Designing a nanobody against the Roseateles lipase modulator

A phenylalanine stands out from a helix of the Roseateles lipase modulator, just ahead of a loop with two consecutive prolines. Its ring lay at the centre of the site covered by the starting nanobody. All structures and binding effects described here came from computation, and none was measured.

Target sequence: MDEATRLDVEKLFSLNEPAARVRKQRMLEASLPPDAAREFAALMSRYDHYQEAQFQQLPPGEAAHSRADAMAQFDRLRALRVQYFGALLAERLYGAEEAQQLKLLAQFPIDPRP

Starting nanobody: QVQLVESGGGLVQAGGSLRLSCTASGRISSKTAIAWFRQAPGKERDRVSAISLIGGYTWYHDSVKGRFTISRDNAKNTVYLQMNSLKPEDTAVYYCAAIEPLGGFWVLEEDYWGQGTQVTVSS

This is the structural model for those sequences.
Amino acid sequence: MDEATRLDVEKLFSLNEPAARVRKQRMLEASLPPDAAREFAALMSRYDHYQEAQFQQLPPGEAAHSRADAMAQFDRLRALRVQYFGALLAERLYGAEEAQQLKLLAQFPIDPRP
Amino acid sequence: QVQLVESGGGLVQAGGSLRLSCTASGRISSKTAIAWFRQAPGKERDRVSAISLIGGYTWYHDSVKGRFTISRDNAKNTVYLQMNSLKPEDTAVYYCAAIEPLGGFWVLEEDYWGQGTQVTVSS
């Protein structure tokens, strides 16, 4: 499972109705071998719990007033992903995005100085 | 290119209600949340509420919990902010924005912002 798989899970959660999401999930699981279906169902459940935790613990739009603030927020987000997915799966799901975010974080504006 | 348009602002008596709307004119697939912010004259812009475009999870600033409700209608590409029990301190220009769930990663790209709608709550 990788970043493309995570994006597919996100697409399922963005469907309008919870009932429609459950039906589509069941159809996908029925088309998979039993082991793959169990893995997919576990990922859906972990993603659901992770999303709720993220919104409560790391609310969108929180300002970062320094590079240190931005790094702390990034570290909290990474820790949350490891908590809900484990280190190996979190790397597969988010590693490319996090690498890009680290590059942008290194460009965080420094206070003007003489 | 996405444009966000707010509507529903106005003048209301303290204790009254207003419903703000935020309608997206395009795809916001690179963003995973819509948030409401407000800015009163001479003050910094404050975060009010947010909703996940992915799970429908919601967040509220403590100052509005129990009075404001955020919701969405995906068929209309619209997010609503129902504001009840309004107080004079709620007076502000209200902005919606399409953002990443972590505002601290605003460095990925500029968020999409609406032009704002005025809310005025008189005593």

Residues are numbered sequentially along each chain, without an antibody numbering scheme. That phenylalanine is target Phe55. Mutations were always in the nanobody, and each design was built from and compared with the parent, the best design up to that point.

Design 1. Tryptophan went in place of Leu53, phenylalanine in place of Tyr57, tyrosine in place of Leu102 and serine in place of Phe105. In CDR2, Leu53 had grazed target Ser14, and Tyr57 had hydrogen-bonded to target Asp48 while lying against Gln51, Glu52 and Phe55. In CDR3, Leu102 had touched target Leu77, and Phe105 target Phe74 and Gln101. The modelled interaction got weaker. No reliable pose emerged, and no single mutation could be blamed.

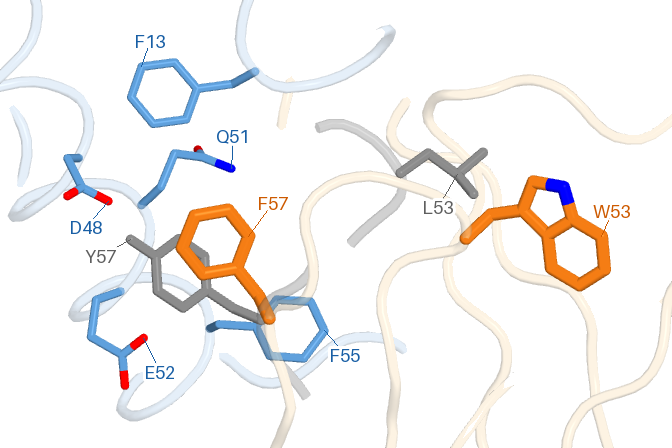
Phenylalanine in place of Tyr57 and tryptophan in place of Leu53 near target Phe13, Asp48 and Phe55, with old side chains gray, new ones orange and target residues blue. The close-ups each come from a single predicted structure, whose polar contacts are dashed; the text counts only contacts that most of the models share.

Design 2. This design had threonine in place of Ser52, Gly103 and Leu108, and glutamate in place of Ile54. Ser52 had rested on target Phe55 and Ile54 on target Tyr47, while Gly103 had brushed target Gln73 and Leu108 had met target Gln101 and Leu104. The modelled interaction became much weaker, with no trustworthy pose. Trading two greasy side chains for polar ones may have contributed.

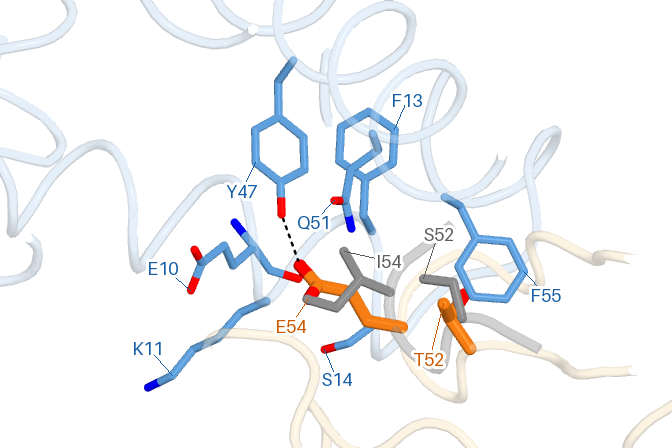
Glutamate in place of Ile54 and threonine in place of Ser52, near target Phe13, Tyr47 and Phe55.

Design 3. Leucine was put in place of Glu100, a CDR3 residue that just reached target Pro60. The modelled interaction stayed about the same, and the parent was kept. The pose shifted, but the leucine found no lasting partner, suggesting that this side chain mattered little.

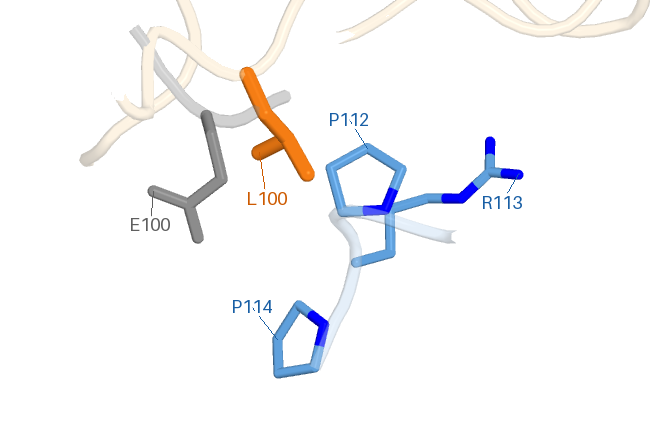
Leucine in place of Glu100, with target Pro112, Arg113 and Pro114.

Design 4. Tryptophan went in place of Tyr57, whose ring covered target Gln51, Glu52 and Phe55 and which bonded to target Asp48. The result was a weaker modelled interaction and an uncertain pose. The double ring may have been too bulky for this stretch of helix.

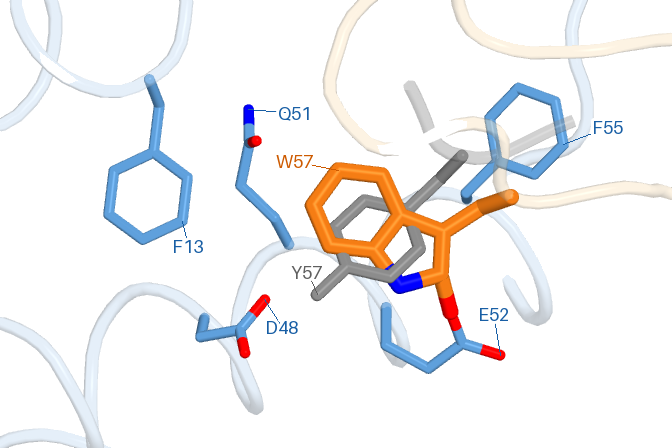
Tryptophan in place of Tyr57, beside target Asp48, Gln51, Glu52 and Phe55.

Design 5. Arginine in place of Gly55 in CDR2 came with tyrosine in place of Asp111 in CDR3. The glycine had skimmed target Phe13, and the aspartate had no steady partner. The modelled interaction got much stronger, and this design became the parent. In a shifted pose, Arg55 lay against target Phe13, while Tyr111 pressed on target Gly61 and hydrogen-bonded to its backbone. Both probably reached unused surface, though their shares could not be separated.

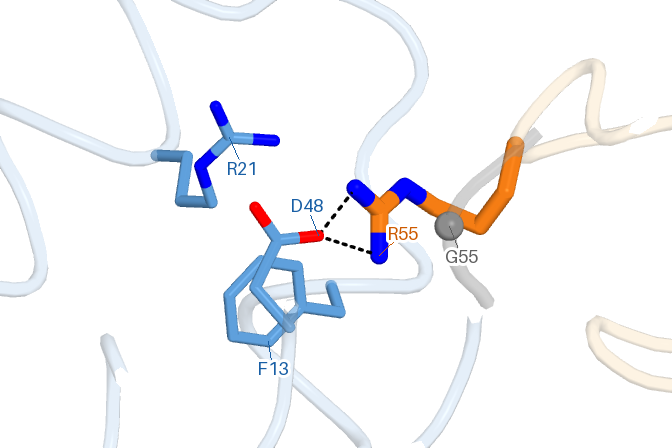
Arginine in place of Gly55, with target Phe13, Arg21 and Asp48.

Design 6. Glycine was tried in place of Ala50, a CDR2 residue nestled against target Phe55 and Pro60. The modelled interaction weakened sharply. Glycine held neither contact, and the framework's Arg47 lost a hydrogen bond to the backbone of target Pro60. The missing methyl group probably left a gap between the two target rings.

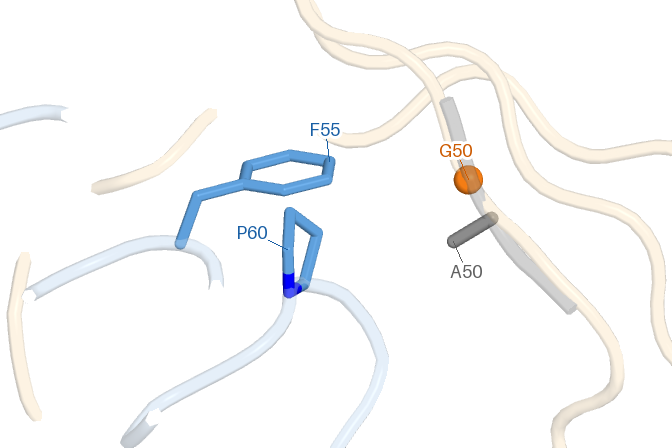
Glycine in place of Ala50, next to target Phe55 and Pro60.

Design 7. The mutations were glycine in place of Ser52, glutamine in place of Tyr57, and tyrosine in place of Thr58 and Trp106. Ser52 and Tyr57 had flanked target Phe55, Thr58 had made a backbone hydrogen bond to target Gln56, and Trp106 had grazed target Leu58. A much weaker modelled interaction followed. The backbone bond survived, but Gly52 hardly reached target Phe55, and Gln57 bonded to target Gln51 while covering less of the helix. Looser packing there was a plausible cause.

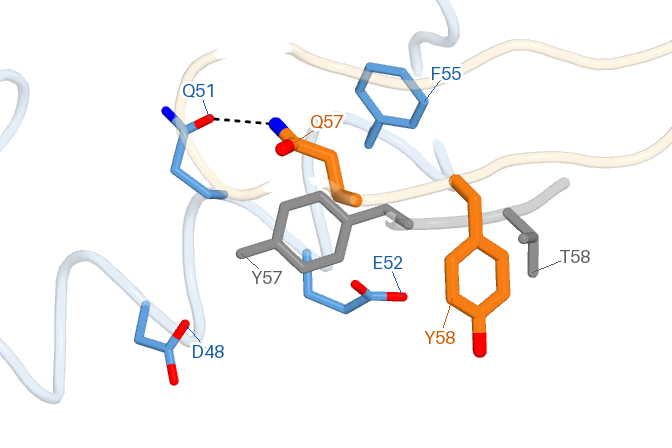
Glutamine in place of Tyr57 and tyrosine in place of Thr58, near target Gln51, Glu52 and Phe55.

Design 8. Aspartate went in place of Ile51 and Phe105, alanine in place of Thr58, and phenylalanine in place of Tyr111. Ile51 had brushed target Phe55, Phe105 had leaned on target Gln101 and Leu105, and Thr58 and Tyr111 had bonded to target Gln56 and Gly61, respectively. The modelled interaction got far weaker, leaving no dependable pose. Putting charges at two hydrophobic positions may have been costly.

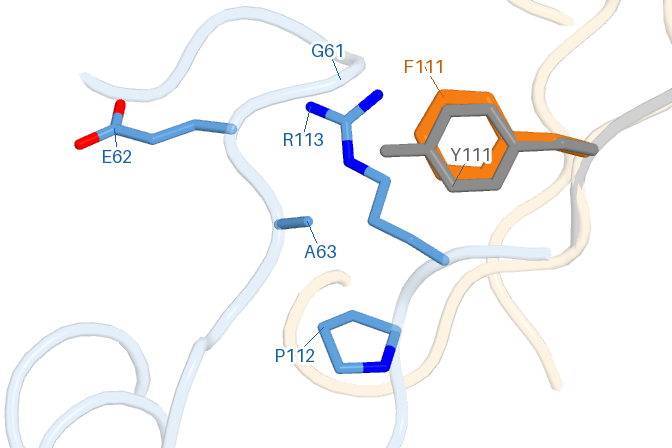
Phenylalanine in place of Tyr111, with the variant laid onto the parent's pose near target Gly61, Glu62 and Arg113.

Design 9. Phenylalanine in place of Tyr57, now alone, removed the hydroxyl from a residue that hydrogen-bonded to target Asp48. The modelled interaction strengthened, and the mutation was carried forward. The bond disappeared, but the ring still covered target Gln51, Glu52 and Phe55. Burying a polar group means stripping away its water, and this bond may not have repaid that cost.

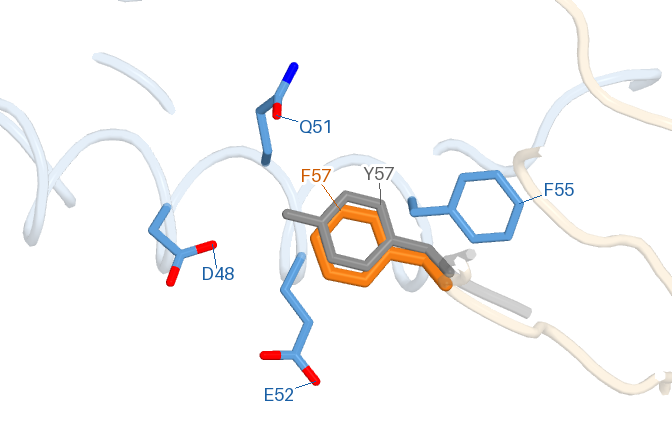
Phenylalanine in place of Tyr57, against target Asp48, Gln51, Glu52 and Phe55.

Design 10. This design combined asparagine in place of Lys31, methionine in place of Ile54, serine in place of Phe105 and alanine in place of Glu109. Lys31, in CDR1, had no steady partner, Ile54 had touched target Ser14, and Phe105 target Gln101 and Leu105. Glu109 had rested on target Pro60 and bonded to the Gly61 backbone. The modelled interaction got stronger, and all four mutations passed into the new parent. Met54 and Ser105 made only glancing contacts, and Asn31 no steady ones. However, the backbones of Ala109 and Leu102 now bonded to target Arg113 and Gln101, respectively, and the framework's Phe37 met target Pro114. Smaller side chains may have let CDR3 settle closer.

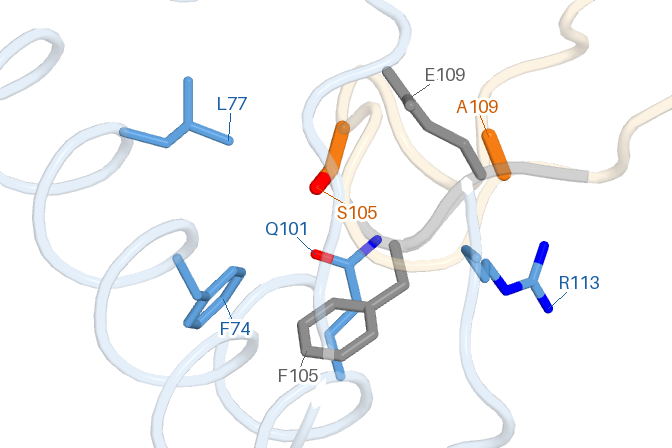
Serine in place of Phe105 and alanine in place of Glu109, with the old binder laid onto the new pose near target Leu77, Gln101 and Arg113.

Design 11. Threonine in place of Ser52 added a methyl group to a residue resting on target Phe55. The modelled interaction became much weaker. Threonine still touched the ring, but Ala33 lost target Pro60, Phe37 lost target Pro114 and Trp59 lost target Gln56. The branch probably nudged the nanobody out of a close fit.

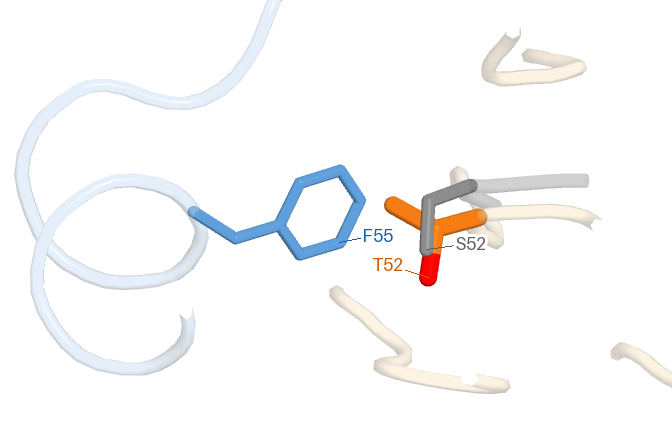
Threonine in place of Ser52, beside target Phe55.

Design 12. Aspartate went in place of Ser52, and phenylalanine in place of Trp59 in CDR2. Both old residues had touched target Phe55, and the tryptophan also reached target Gln56 and Pro59. The modelled interaction weakened greatly. Phe59 no longer reached target Gln56, and Asp52 set a negative charge against the face of target Phe55 or its rim. Either could have been responsible.

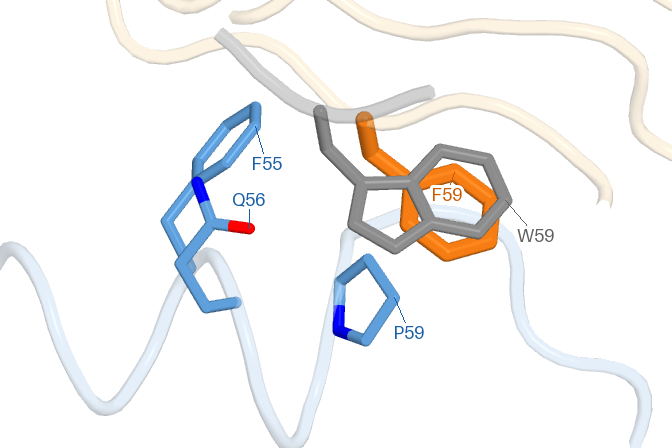
Phenylalanine in place of Trp59, with target Phe55, Gln56 and Pro59.

Design 13. Tyrosine in place of Phe57 returned the hydroxyl to the ring covering target Gln51, Glu52 and Phe55. This made the modelled interaction much weaker. Hydrogen bonds to target Asp48 formed again, but Arg55 lost its bond to target Gln51, and Phe37 left target Pro114. As in design 9, the hydroxyl seemed to cost more than its bonds returned.

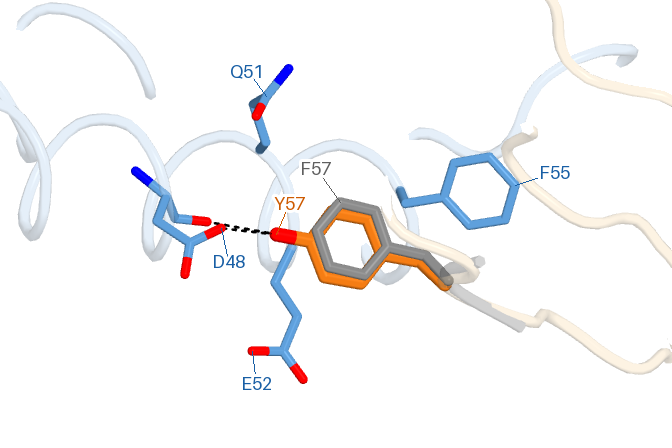
Tyrosine in place of Phe57, near target Asp48, Gln51, Glu52 and Phe55.

Design 14. Alanine was put in place of Gly104, whose backbone in CDR3 bonded to target Gln54. The modelled interaction was essentially unchanged, so the parent stayed. The alanine bonded through its backbone to target Arg81 and Glu97 and touched target Tyr94, while Trp106 lost target Phe55 and Tyr111 lost target Pro114. Gains and losses apparently cancelled.

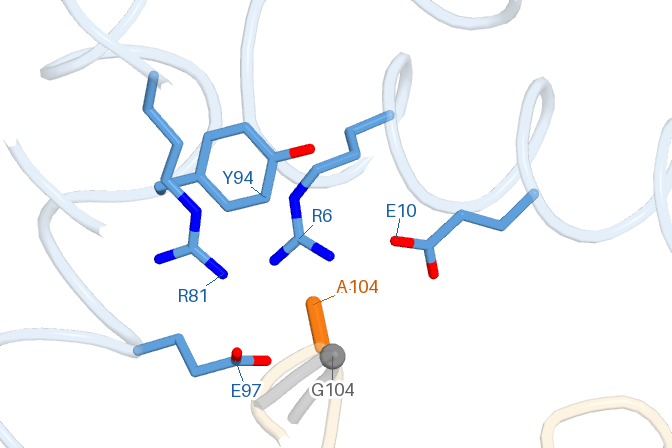
Alanine in place of Gly104, with target Arg81, Tyr94 and Glu97.

Design 15. Asparagine in place of Phe57 swapped the ring over target Gln51, Glu52 and Phe55 for a small amide. The modelled interaction got far weaker. Asn57 hydrogen-bonded to target Glu52 but packed only against Phe55. A polar bond again appeared a poor substitute for a ring lying across the helix.

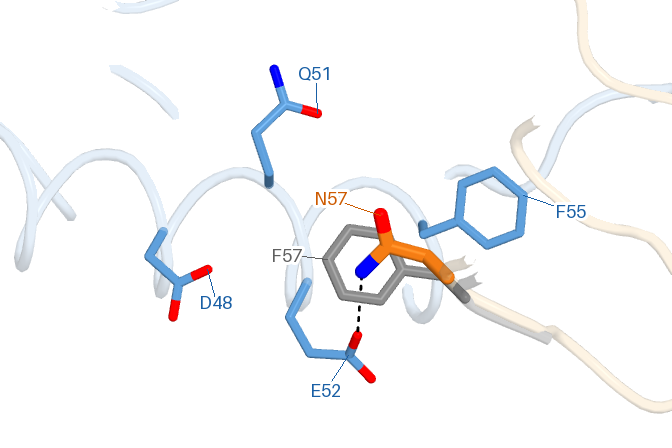
Asparagine in place of Phe57, near target Gln51, Glu52 and Phe55.

Design 16. In CDR3, leucine went in place of Ile99, which sat against target Pro60, and arginine in place of Ser105, which skimmed target Leu77 and Gln101. The modelled interaction weakened. Both new residues kept the same partners, but Leu102 lost its bond to target Gln101 and Val107 left target Phe74. The loop may have been displaced, though the contacts did not reveal by which mutation.

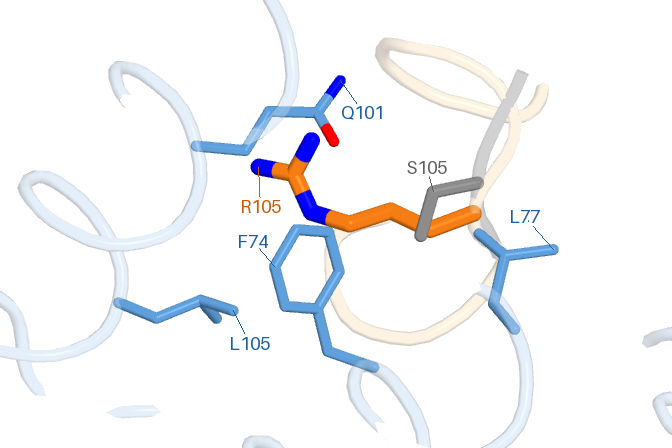
Arginine in place of Ser105, with target Phe74, Leu77, Gln101 and Leu105.

Design 17. Tryptophan was tried in place of Ala109, whose backbone bonded to target Arg113. The modelled interaction came out weaker. The large ring lay on target Pro60 and Gly61, but the backbone bond vanished, as did the contact between Phe37 and target Pro114. Its bulk probably held the end of the target chain away.

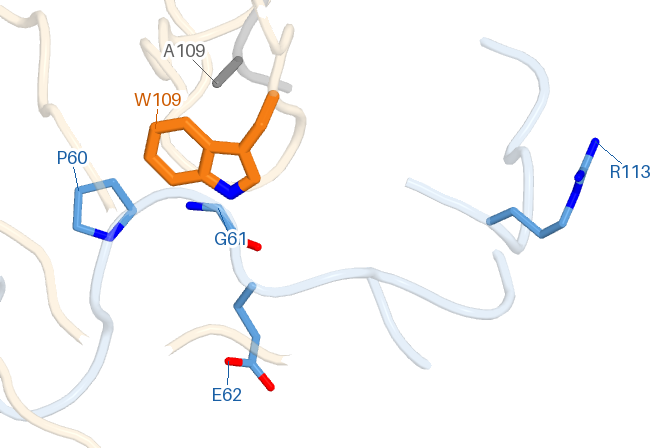
Tryptophan in place of Ala109, near target Pro60, Gly61 and Arg113.

Design 18. Phenylalanine went in place of Ala50, which lay against target Phe55. The modelled interaction became far weaker, and no convincing pose was found. Together with design 6, this suggested a space that a methyl group filled and a ring overfilled.

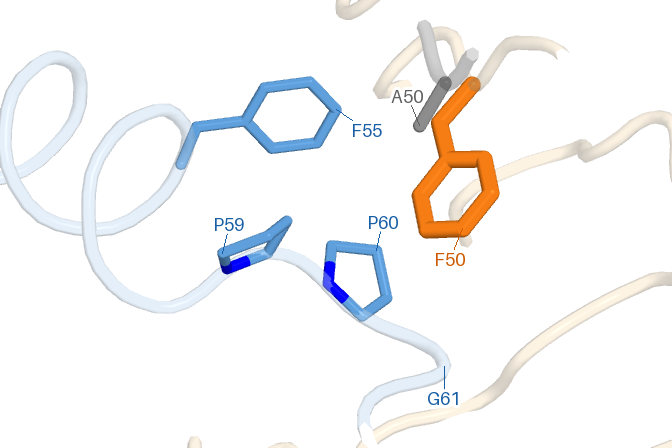
Phenylalanine in place of Ala50, with target Phe55, Pro59 and Pro60.

Design 19. Phenylalanine was put in place of Leu102, which held target Gln101 through a backbone hydrogen bond. The modelled interaction got stronger, and the mutation was kept. The bond remained, and the ring added packing against target Gln101 and Leu104, probably because its broad face reached helix surface that leucine had missed.

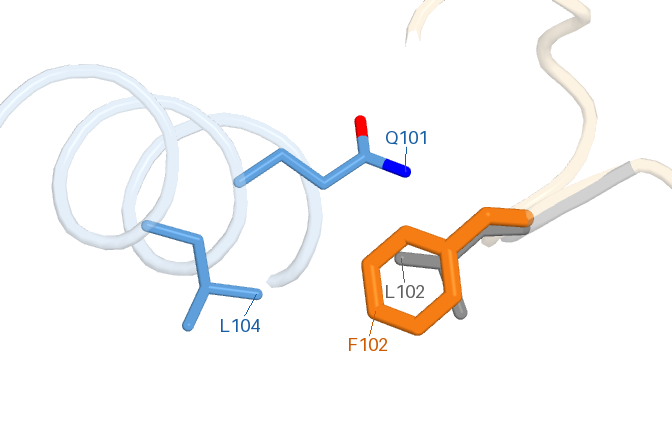
Phenylalanine in place of Leu102, against target Gln101 and Leu104.

Design 19 was the best overall, with a confidently modelled interface and predicted binding far stronger than at the start. It carried Asn31, Met54, Arg55, Phe57, Phe102, Ser105, Ala109 and Tyr111.

Final nanobody: QVQLVESGGGLVQAGGSLRLSCTASGRISSNTAIAWFRQAPGKERDRVSAISLMRGFTWYHDSVKGRFTISRDNAKNTVYLQMNSLKPEDTAVYYCAAIEPFGGSWVLAEYYWGQGTQVTVSS

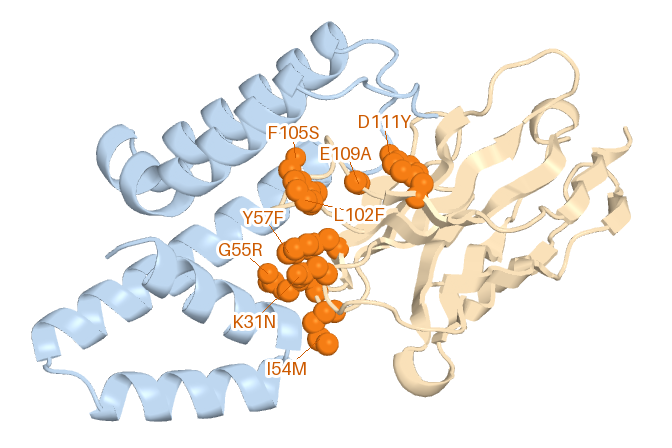
The whole final complex, with the target pale blue, the nanobody pale orange and the side chains that differ from the start as orange spheres.

The predictions favored a close fit around target Phe55 and the neighbouring Pro59 and Pro60. In the nanobody, that meant small residues at Ala50 and Ser52, Trp59 alongside, and a plain aromatic ring at Phe57 across target Gln51, Glu52 and Phe55.

Around this core they favored longer reach. Arg55 touched target Phe13 and, in the final model, formed a salt bridge with target Asp48, while Tyr111 met target Gly61, Arg113 and Pro114. These two were only tested as a pair. Phe102 supplied a ring against target Gln101 and Leu104, and a small residue at position 109 accompanied a backbone bond to target Arg113.

The predictions disfavored a gap or a ring at nanobody position 50, branching at 52, a polar group or a larger ring at 57, and bulk at 109. They argued especially against giving up a snug fit near target Phe55 to gain a hydrogen bond.